# Tuning a minibinder for glutathione S-transferase GST-4.5

The target is glutathione S-transferase GST-4.5 from Enterobacterales.

Target sequence: MKVYTFPKSRSLRVLWVLEELRLNYETVRVDLLAAAPTVSSPHPQHKVPVLDDEGFVIFESAAICKYLCAKTARQRLYPAELRANAGVEQWLSFTLTELEPPLWALLKHTALLPDARKVAAVAEVARQEADVAITCLARQPFAPWITGETFTLADIFTAQNLMWATACGISLPPALEAYLQRCQAREAYQQAVMRNNG

Starting binder: MREEFERLVGIRNDIFYETVDVLLENGFVLTPIANKFFSLGFEAKQFVDDVLENDTISPEAIEKMRRYNIRLEKLAELVKEEMAQ

Predicted starting complex, target first:
Amino acid sequence: MKVYTFPKSRSLRVLWVLEELRLNYETVRVDLLAAAPTVSSPHPQHKVPVLDDEGFVIFESAAICKYLCAKTARQRLYPAELRANAGVEQWLSFTLTELEPPLWALLKHTALLPDARKVAAVAEVARQEADVAITCLARQPFAPWITGETFTLADIFTAQNLMWATACGISLPPALEAYLQRCQAREAYQQAVMRNNG
Amino acid sequence: MREEFERLVGIRNDIFYETVDVLLENGFVLTPIANKFFSLGFEAKQFVDDVLENDTISPEAIEKMRRYNIRLEKLAELVKEEMAQ
């Protein structure tokens, strides 16, 4: 299996799942920040991540992660039981619709766009929306994970979004800071970030 | 002219990735200086990609690319100094 990656990007989600599942893979670092890039992604918009599983090419980090979990019969990251699965899907949907979009808008309008394309009012609204989503998230029990006793895809996506929040200079509430540190203490995370960023 | 323009593009990429590596090694927090560095780097990237896509390499494009590299190098030095504290 081959994964198209870039440091600090959403490709960490895929590598983290692969490490949690103890699957073998290769990485291809795409030159996303290069002018006149020489290594491109097979994504329709040249983005990462993309998985190439022996000729089966799939993009969208959530779709890739669910595909990898379904490929293994003994996986707790994405449980098959109806209500456990719904709990994971609930938090995947929250991160992808409520938390990530304002964080991405904030990143774009503070750092990732040329100055002429930055809009200060968009960054201001994005920060307010991110704060609302983070406040909602901070009220969760985290016992010790977001859906309960089992670490799932919901934790991987939430932790990755919280890393973007800290990169934007957002101070996390203590409960979320402790939760993020707990996620980052996992050996699979440490291996995944090393391979995603190297 | 194409060879010189491509050489300057290589310099922009080297400055940019070296500085990104410094940020990665130091926790990757986007300070105001780092924000300016990234914004200028993406502006330069957009300029290069537009010039190459439209085949508009010229003495003016080469001069503009030299100016981007000078400005990027100054911001890169400030980022590195900030991270060394």

Every structure and outcome here comes from computational prediction, not from measurement.

## Trial 1: N13V

Q: Would ordering N13V give me a better binder than the starting design?

A: No, a far worse one is predicted. In the binder's first helix, N13 rests against target A34 and hydrogen-bonds to the backbone of target A35. A valine side chain cannot make that bond, which may explain the loss, though the variant cannot be placed reliably on the target. The starting design remains the incumbent.

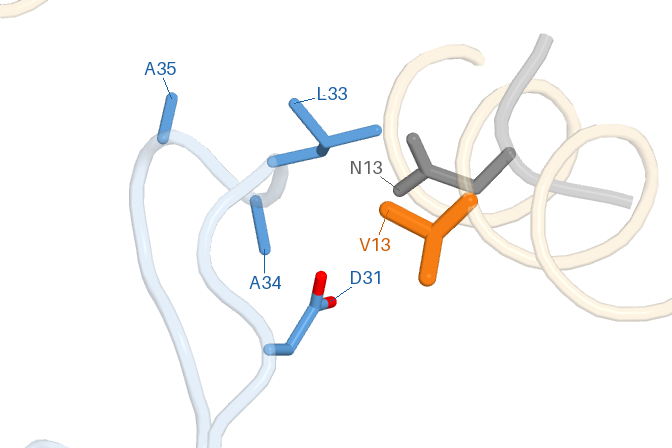
N13V, with the old side chain in gray, the new one in orange, and target D31, L33, A34 and A35 in blue. Here and below, any dashes link polar atoms that lie close in one sampled model; only those that persist from model to model count as bonds in the text.

## Trial 2: R12A

Q: Would you expect R12A to destabilise the binder–target complex?

A: Yes, the complex is predicted to be less stable. Binder R12, also in helix 1, hydrogen-bonds to the backbone of target L33 and lies against target A35. Alanine probably gives up this hold on the target loop, although its modelled pose is uncertain. The incumbent stays.

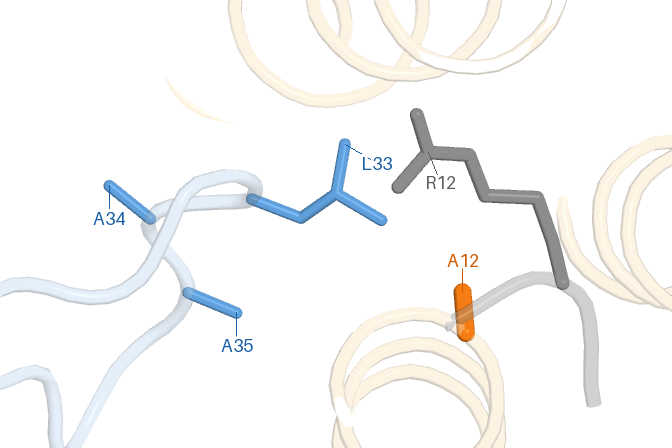
R12A beside target L33, A34 and A35.

## Trial 3: N13L

Q: I'm worried N13L might wreck binding. Should I be?

A: Yes, binding is predicted to worsen greatly, and no dependable pose emerges. Leucine is close to asparagine in shape but, like valine, has no amide to offer the backbone of target A35. Both results suggest that this position needs its polar group, and the binder keeps N13.

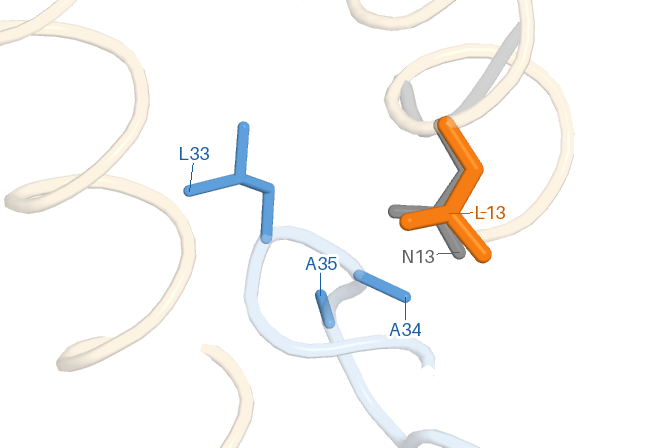
N13L laid onto the earlier design's pose, with target L33, A34 and A35.

## Trial 4: V9Y

Q: In terms of binding, is V9Y an improvement or a regression over the incumbent?

A: A large predicted regression, so it is dropped. Binder V9, in helix 1, sits against target A35. Tyrosine may be too bulky for so close an approach, but without a trustworthy pose, crowding remains an inference.

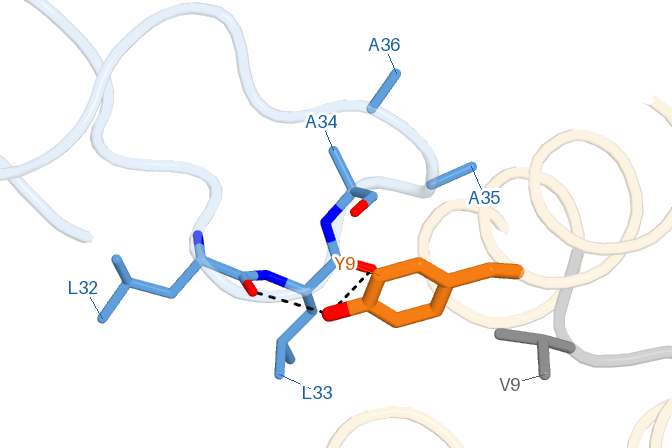
V9Y beside target residues L32 through A36.

## Trial 5: Q46E

Q: Which bin does Q46E belong in: stronger binder, weaker binder, or no change?

A: Stronger binder, by prediction. In the binder's second helix, Q46 only grazes target P114. Glutamate settles against that proline and forms a salt bridge with target R117. The two side chains are nearly the same size, so the negative charge is the likely benefit. This variant becomes the incumbent.

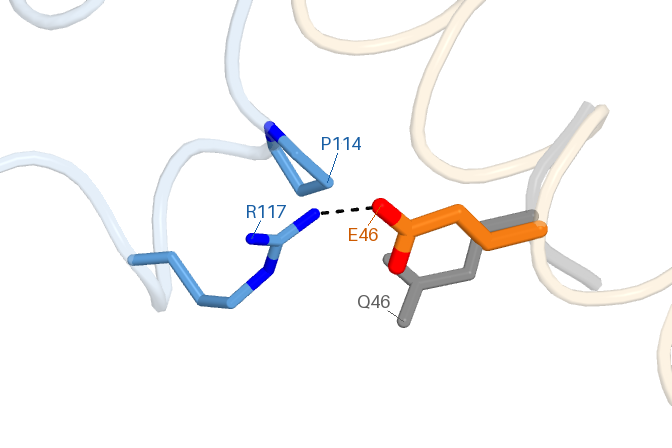
Q46E with target P114 and R117.

## Trial 6: E46V

Q: Would ordering E46V give me a better binder than I have now?

A: No, a worse one is expected. Valine loses the salt bridge to target R117 and scarcely reaches target P114. A short, uncharged side chain appears poorly matched to this site, and the binder keeps E46.

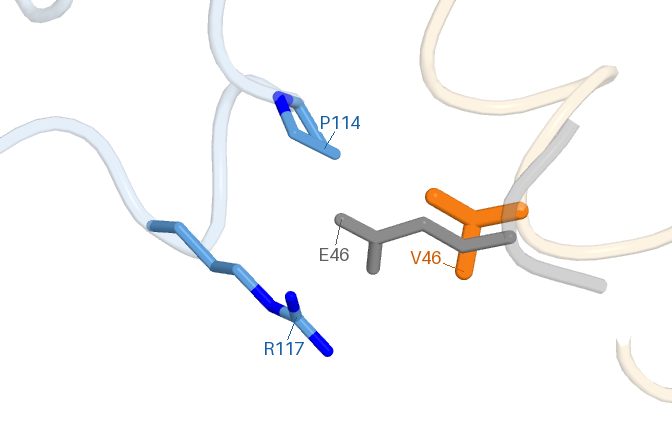
E46V with target P114 and R117.

## Trial 7: V20F

Q: Would you expect V20F to destabilise the complex?

A: No, the complex is predicted to be much more stable. Binder V20, in helix 1, only brushes target L33, whereas phenylalanine presses against target F6, P7 and L33. The ring seems to cover a hydrophobic patch spanning two loops that valine is too short to reach. F20 joins E46 in the new incumbent.

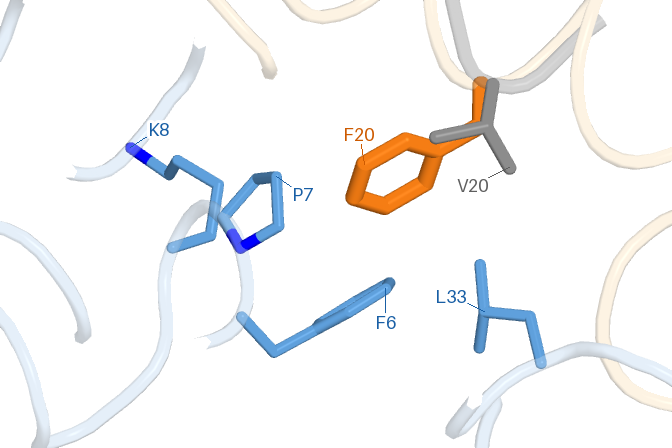
V20F with target F6, P7, K8 and L33.

## Trial 8: V48A

Q: Should I worry that V48A might wreck binding?

A: No, predicted binding stays about the same. Trimming this helix 2 valine removes most of its contact with target A35. Binder D49 now touches that alanine, while binder R12 ceases to. The valine's packing seems dispensable, but with no gain the incumbent stands.

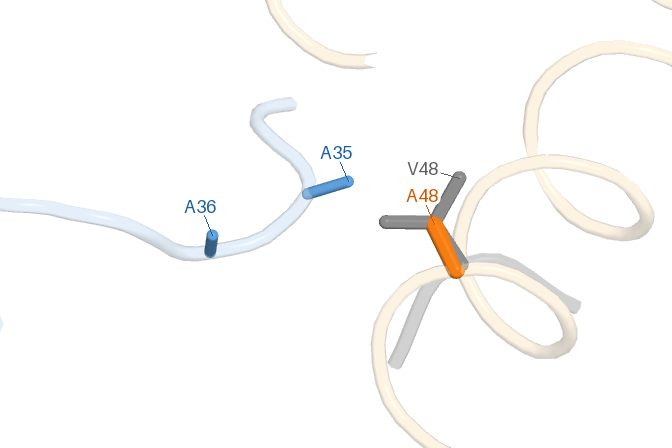
V48A near target A35 and A36.

## Trial 9: D49G

Q: Is D49G an improvement or a regression over the incumbent?

A: Neither; it is predicted to perform on par. Binder D49, in helix 2, hydrogen-bonds to the backbone of target A36, while glycine makes no lasting contact. That bond apparently adds little, perhaps because water can replace it. The change is not carried forward.

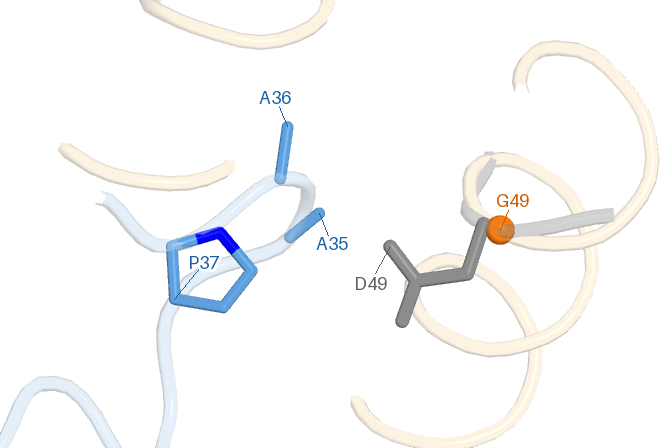
D49G near target A35, A36 and P37.

## Trial 10: F16K

Q: How would you sort F16K: stronger binder, weaker binder, or no change?

A: No change is predicted. Binder F16, in helix 1, leans on target L33, and lysine does too, presumably through the hydrocarbon part of its side chain. An aromatic ring seems unnecessary here. The incumbent is unchanged.

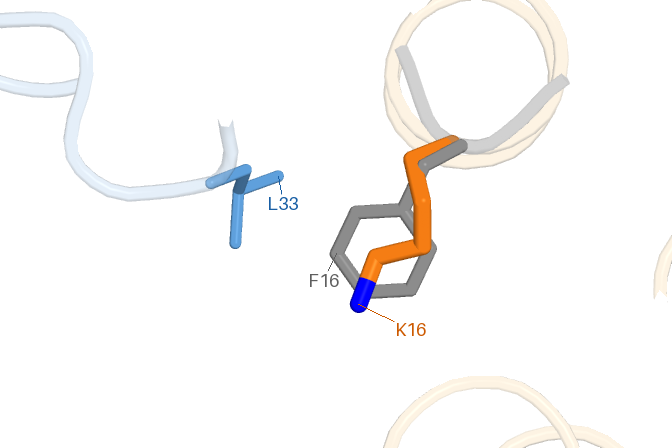
F16K beside target L33.

## Trial 11: K45A

Q: Would ordering K45A get me a better binder?

A: No, an equivalent one is expected. Binder K45, in helix 2, hydrogen-bonds to the backbone of target A34 and touches target A35. Alanine keeps only the latter contact, suggesting that the bond from the flexible lysine is worth little. The incumbent retains K45.

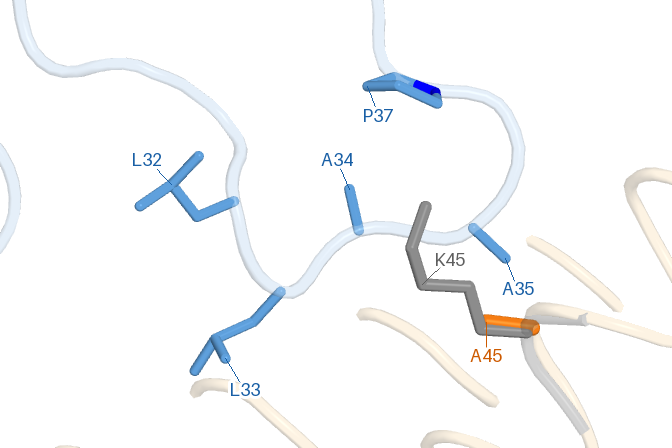
K45A with target L32, L33, A34, A35 and P37.

## Trial 12: F16M

Q: Would you expect F16M to destabilise the complex?

A: No, the complex is predicted to be stabilised. Yet methionine makes less contact with target L33 than phenylalanine does, and binder Y17 loses its hydrogen bond to the backbone of target A34. The contacts do not explain the gain. The new incumbent carries M16, F20 and E46.

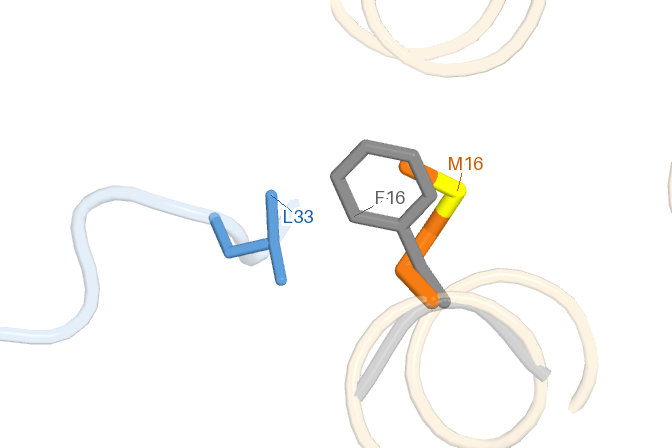
F16M beside target L33.

## Trial 13: E46D

Q: I'm worried E46D might spoil binding. Should I be?

A: No, it is predicted to leave binding much as it is. Aspartate keeps the salt bridge to target R117 but loses contact with target P114. Nearby, binder K45 trades its hydrogen bond to target A34 for packing. Since both acids do well where glutamine and valine do worse, charge probably matters more than length. The incumbent keeps E46.

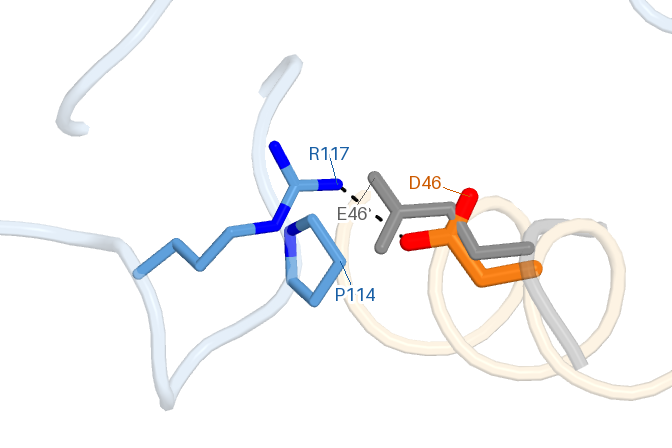
E46D with target P114 and R117.

## Trial 14: N35L

Q: For binding, is N35L an improvement or a regression?

A: A predicted regression, so it is set aside. Binder N35, in helix 2, lies against T110 and A111 of a target helix, as does leucine. However, contact with target A111 shifts from binder F38 to binder S39. Leucine may disturb how the helices meet, though that evidence is thin.

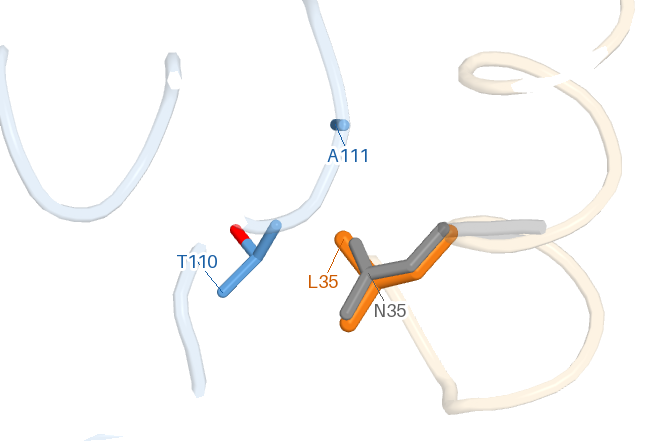
N35L with target T110 and A111.

## Trial 15: N35A

Q: Where does N35A fall: stronger binder, weaker binder, or no change?

A: No change, as computed. Alanine loses target T110 but still touches target A111. A small side chain is thus tolerated where leucine is not, which suggests that fit matters more here than the amide. The incumbent stays.

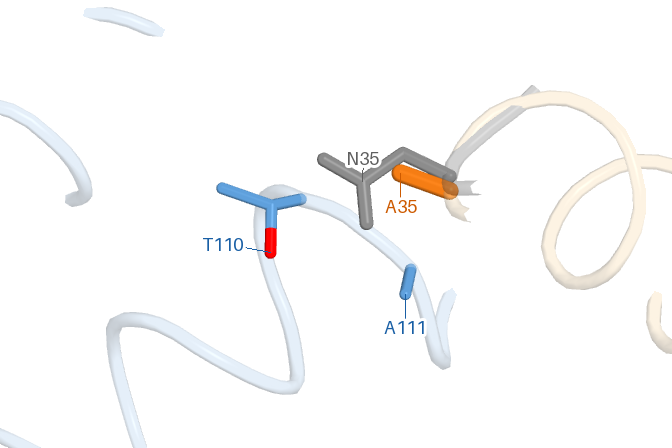
N35A with target T110 and A111.

## Trial 16: F28W

Q: Would ordering F28W give me a better binder than the incumbent?

A: No, a worse one is predicted. F28, in the loop between the binder's helices, rests against target K8, and tryptophan keeps that contact. The larger ring may fit less comfortably, but the contacts reveal no cause. The binder keeps F28.

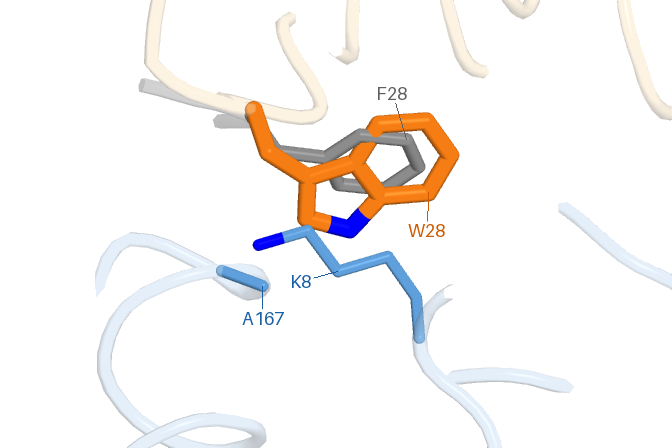
F28W with target K8 and A167.

## Trial 17: K45L

Q: Would you expect K45L to destabilise the complex?

A: No, predicted stability stays about the same. Like alanine, leucine touches target A35 and gives up the hydrogen bond to target A34. Neither that bond nor the positive charge appears important, and the incumbent is unchanged.

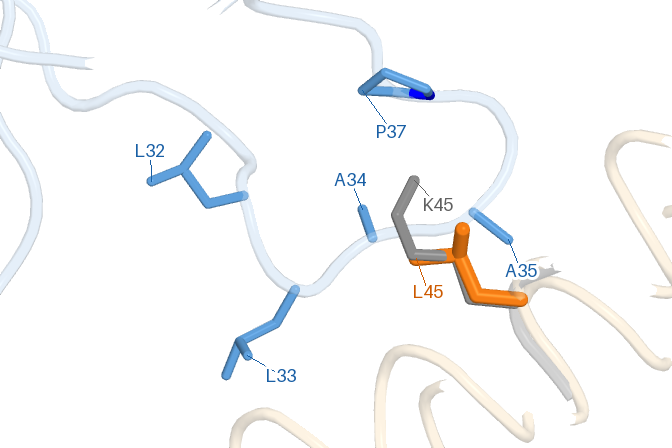
K45L with target L32, L33, A34, A35 and P37.

## Trial 18: R12I

Q: Should I be worried that R12I might wreck binding?

A: Yes, binding is predicted to worsen sharply. Isoleucine touches target L33 but loses arginine's hydrogen bond to its backbone. Binder Y17 also loses its bond to that backbone, and binder N13 lets go of target A34 and A35. New contacts from binder E6, V9 and N13 to target A36, L33 and D31, respectively, do not compensate. Taken with R12A, this suggests that arginine helps align the target loop with the neighbouring binder residues. The incumbent stands.

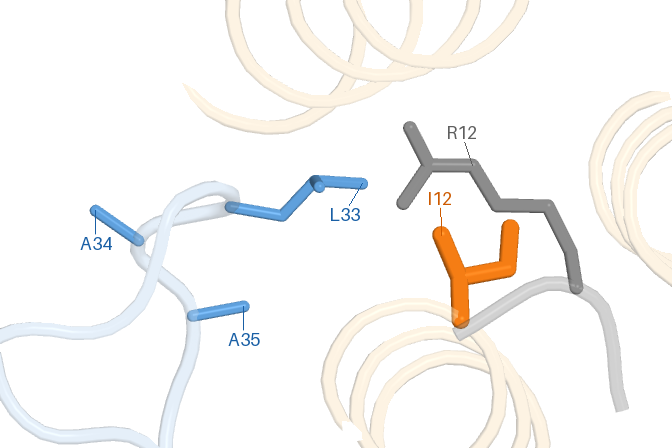
R12I beside target L33, A34 and A35.

## The best design

The best of the series carries F16M, V20F and Q46E. It is predicted to bind far better than the start, with a confidently modelled interface.

Final binder: MREEFERLVGIRNDIMYETFDVLLENGFVLTPIANKFFSLGFEAKEFVDDVLENDTISPEAIEKMRRYNIRLEKLAELVKEEMAQ

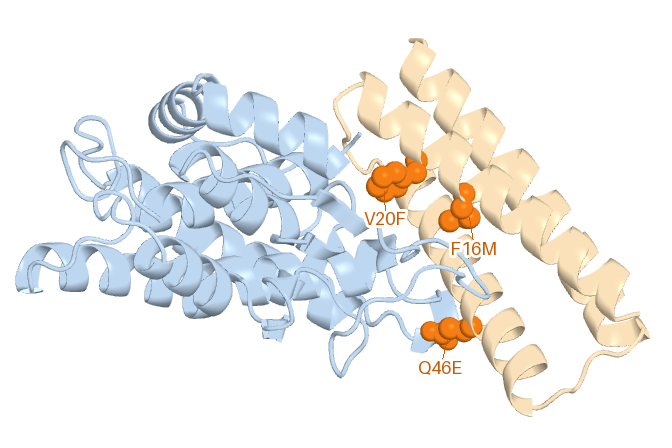
The final complex, with the target in pale blue, the binder in pale orange, and the side chains that differ from the start as orange spheres.

## What this target wants from a binder

The predictions favor polar side chains that hydrogen-bond to the backbone of the target's L33–A35 loop, above all binder R12 and N13. They also favor phenylalanine at binder position 20, covering target F6, P7 and L33, and an acid at position 46, facing target R117. Methionine is preferred at position 16, for reasons the contacts leave open. Binder Y17, S39 and F42 are also well engaged in the modelled interface, but no trial tests them.

Binder positions 45, 48 and 49 tolerate the individual changes tried. The predictions argue against nonpolar replacements at 12 and 13, tyrosine at 9, tryptophan at 28, leucine at 35, and giving up the negative charge at 46.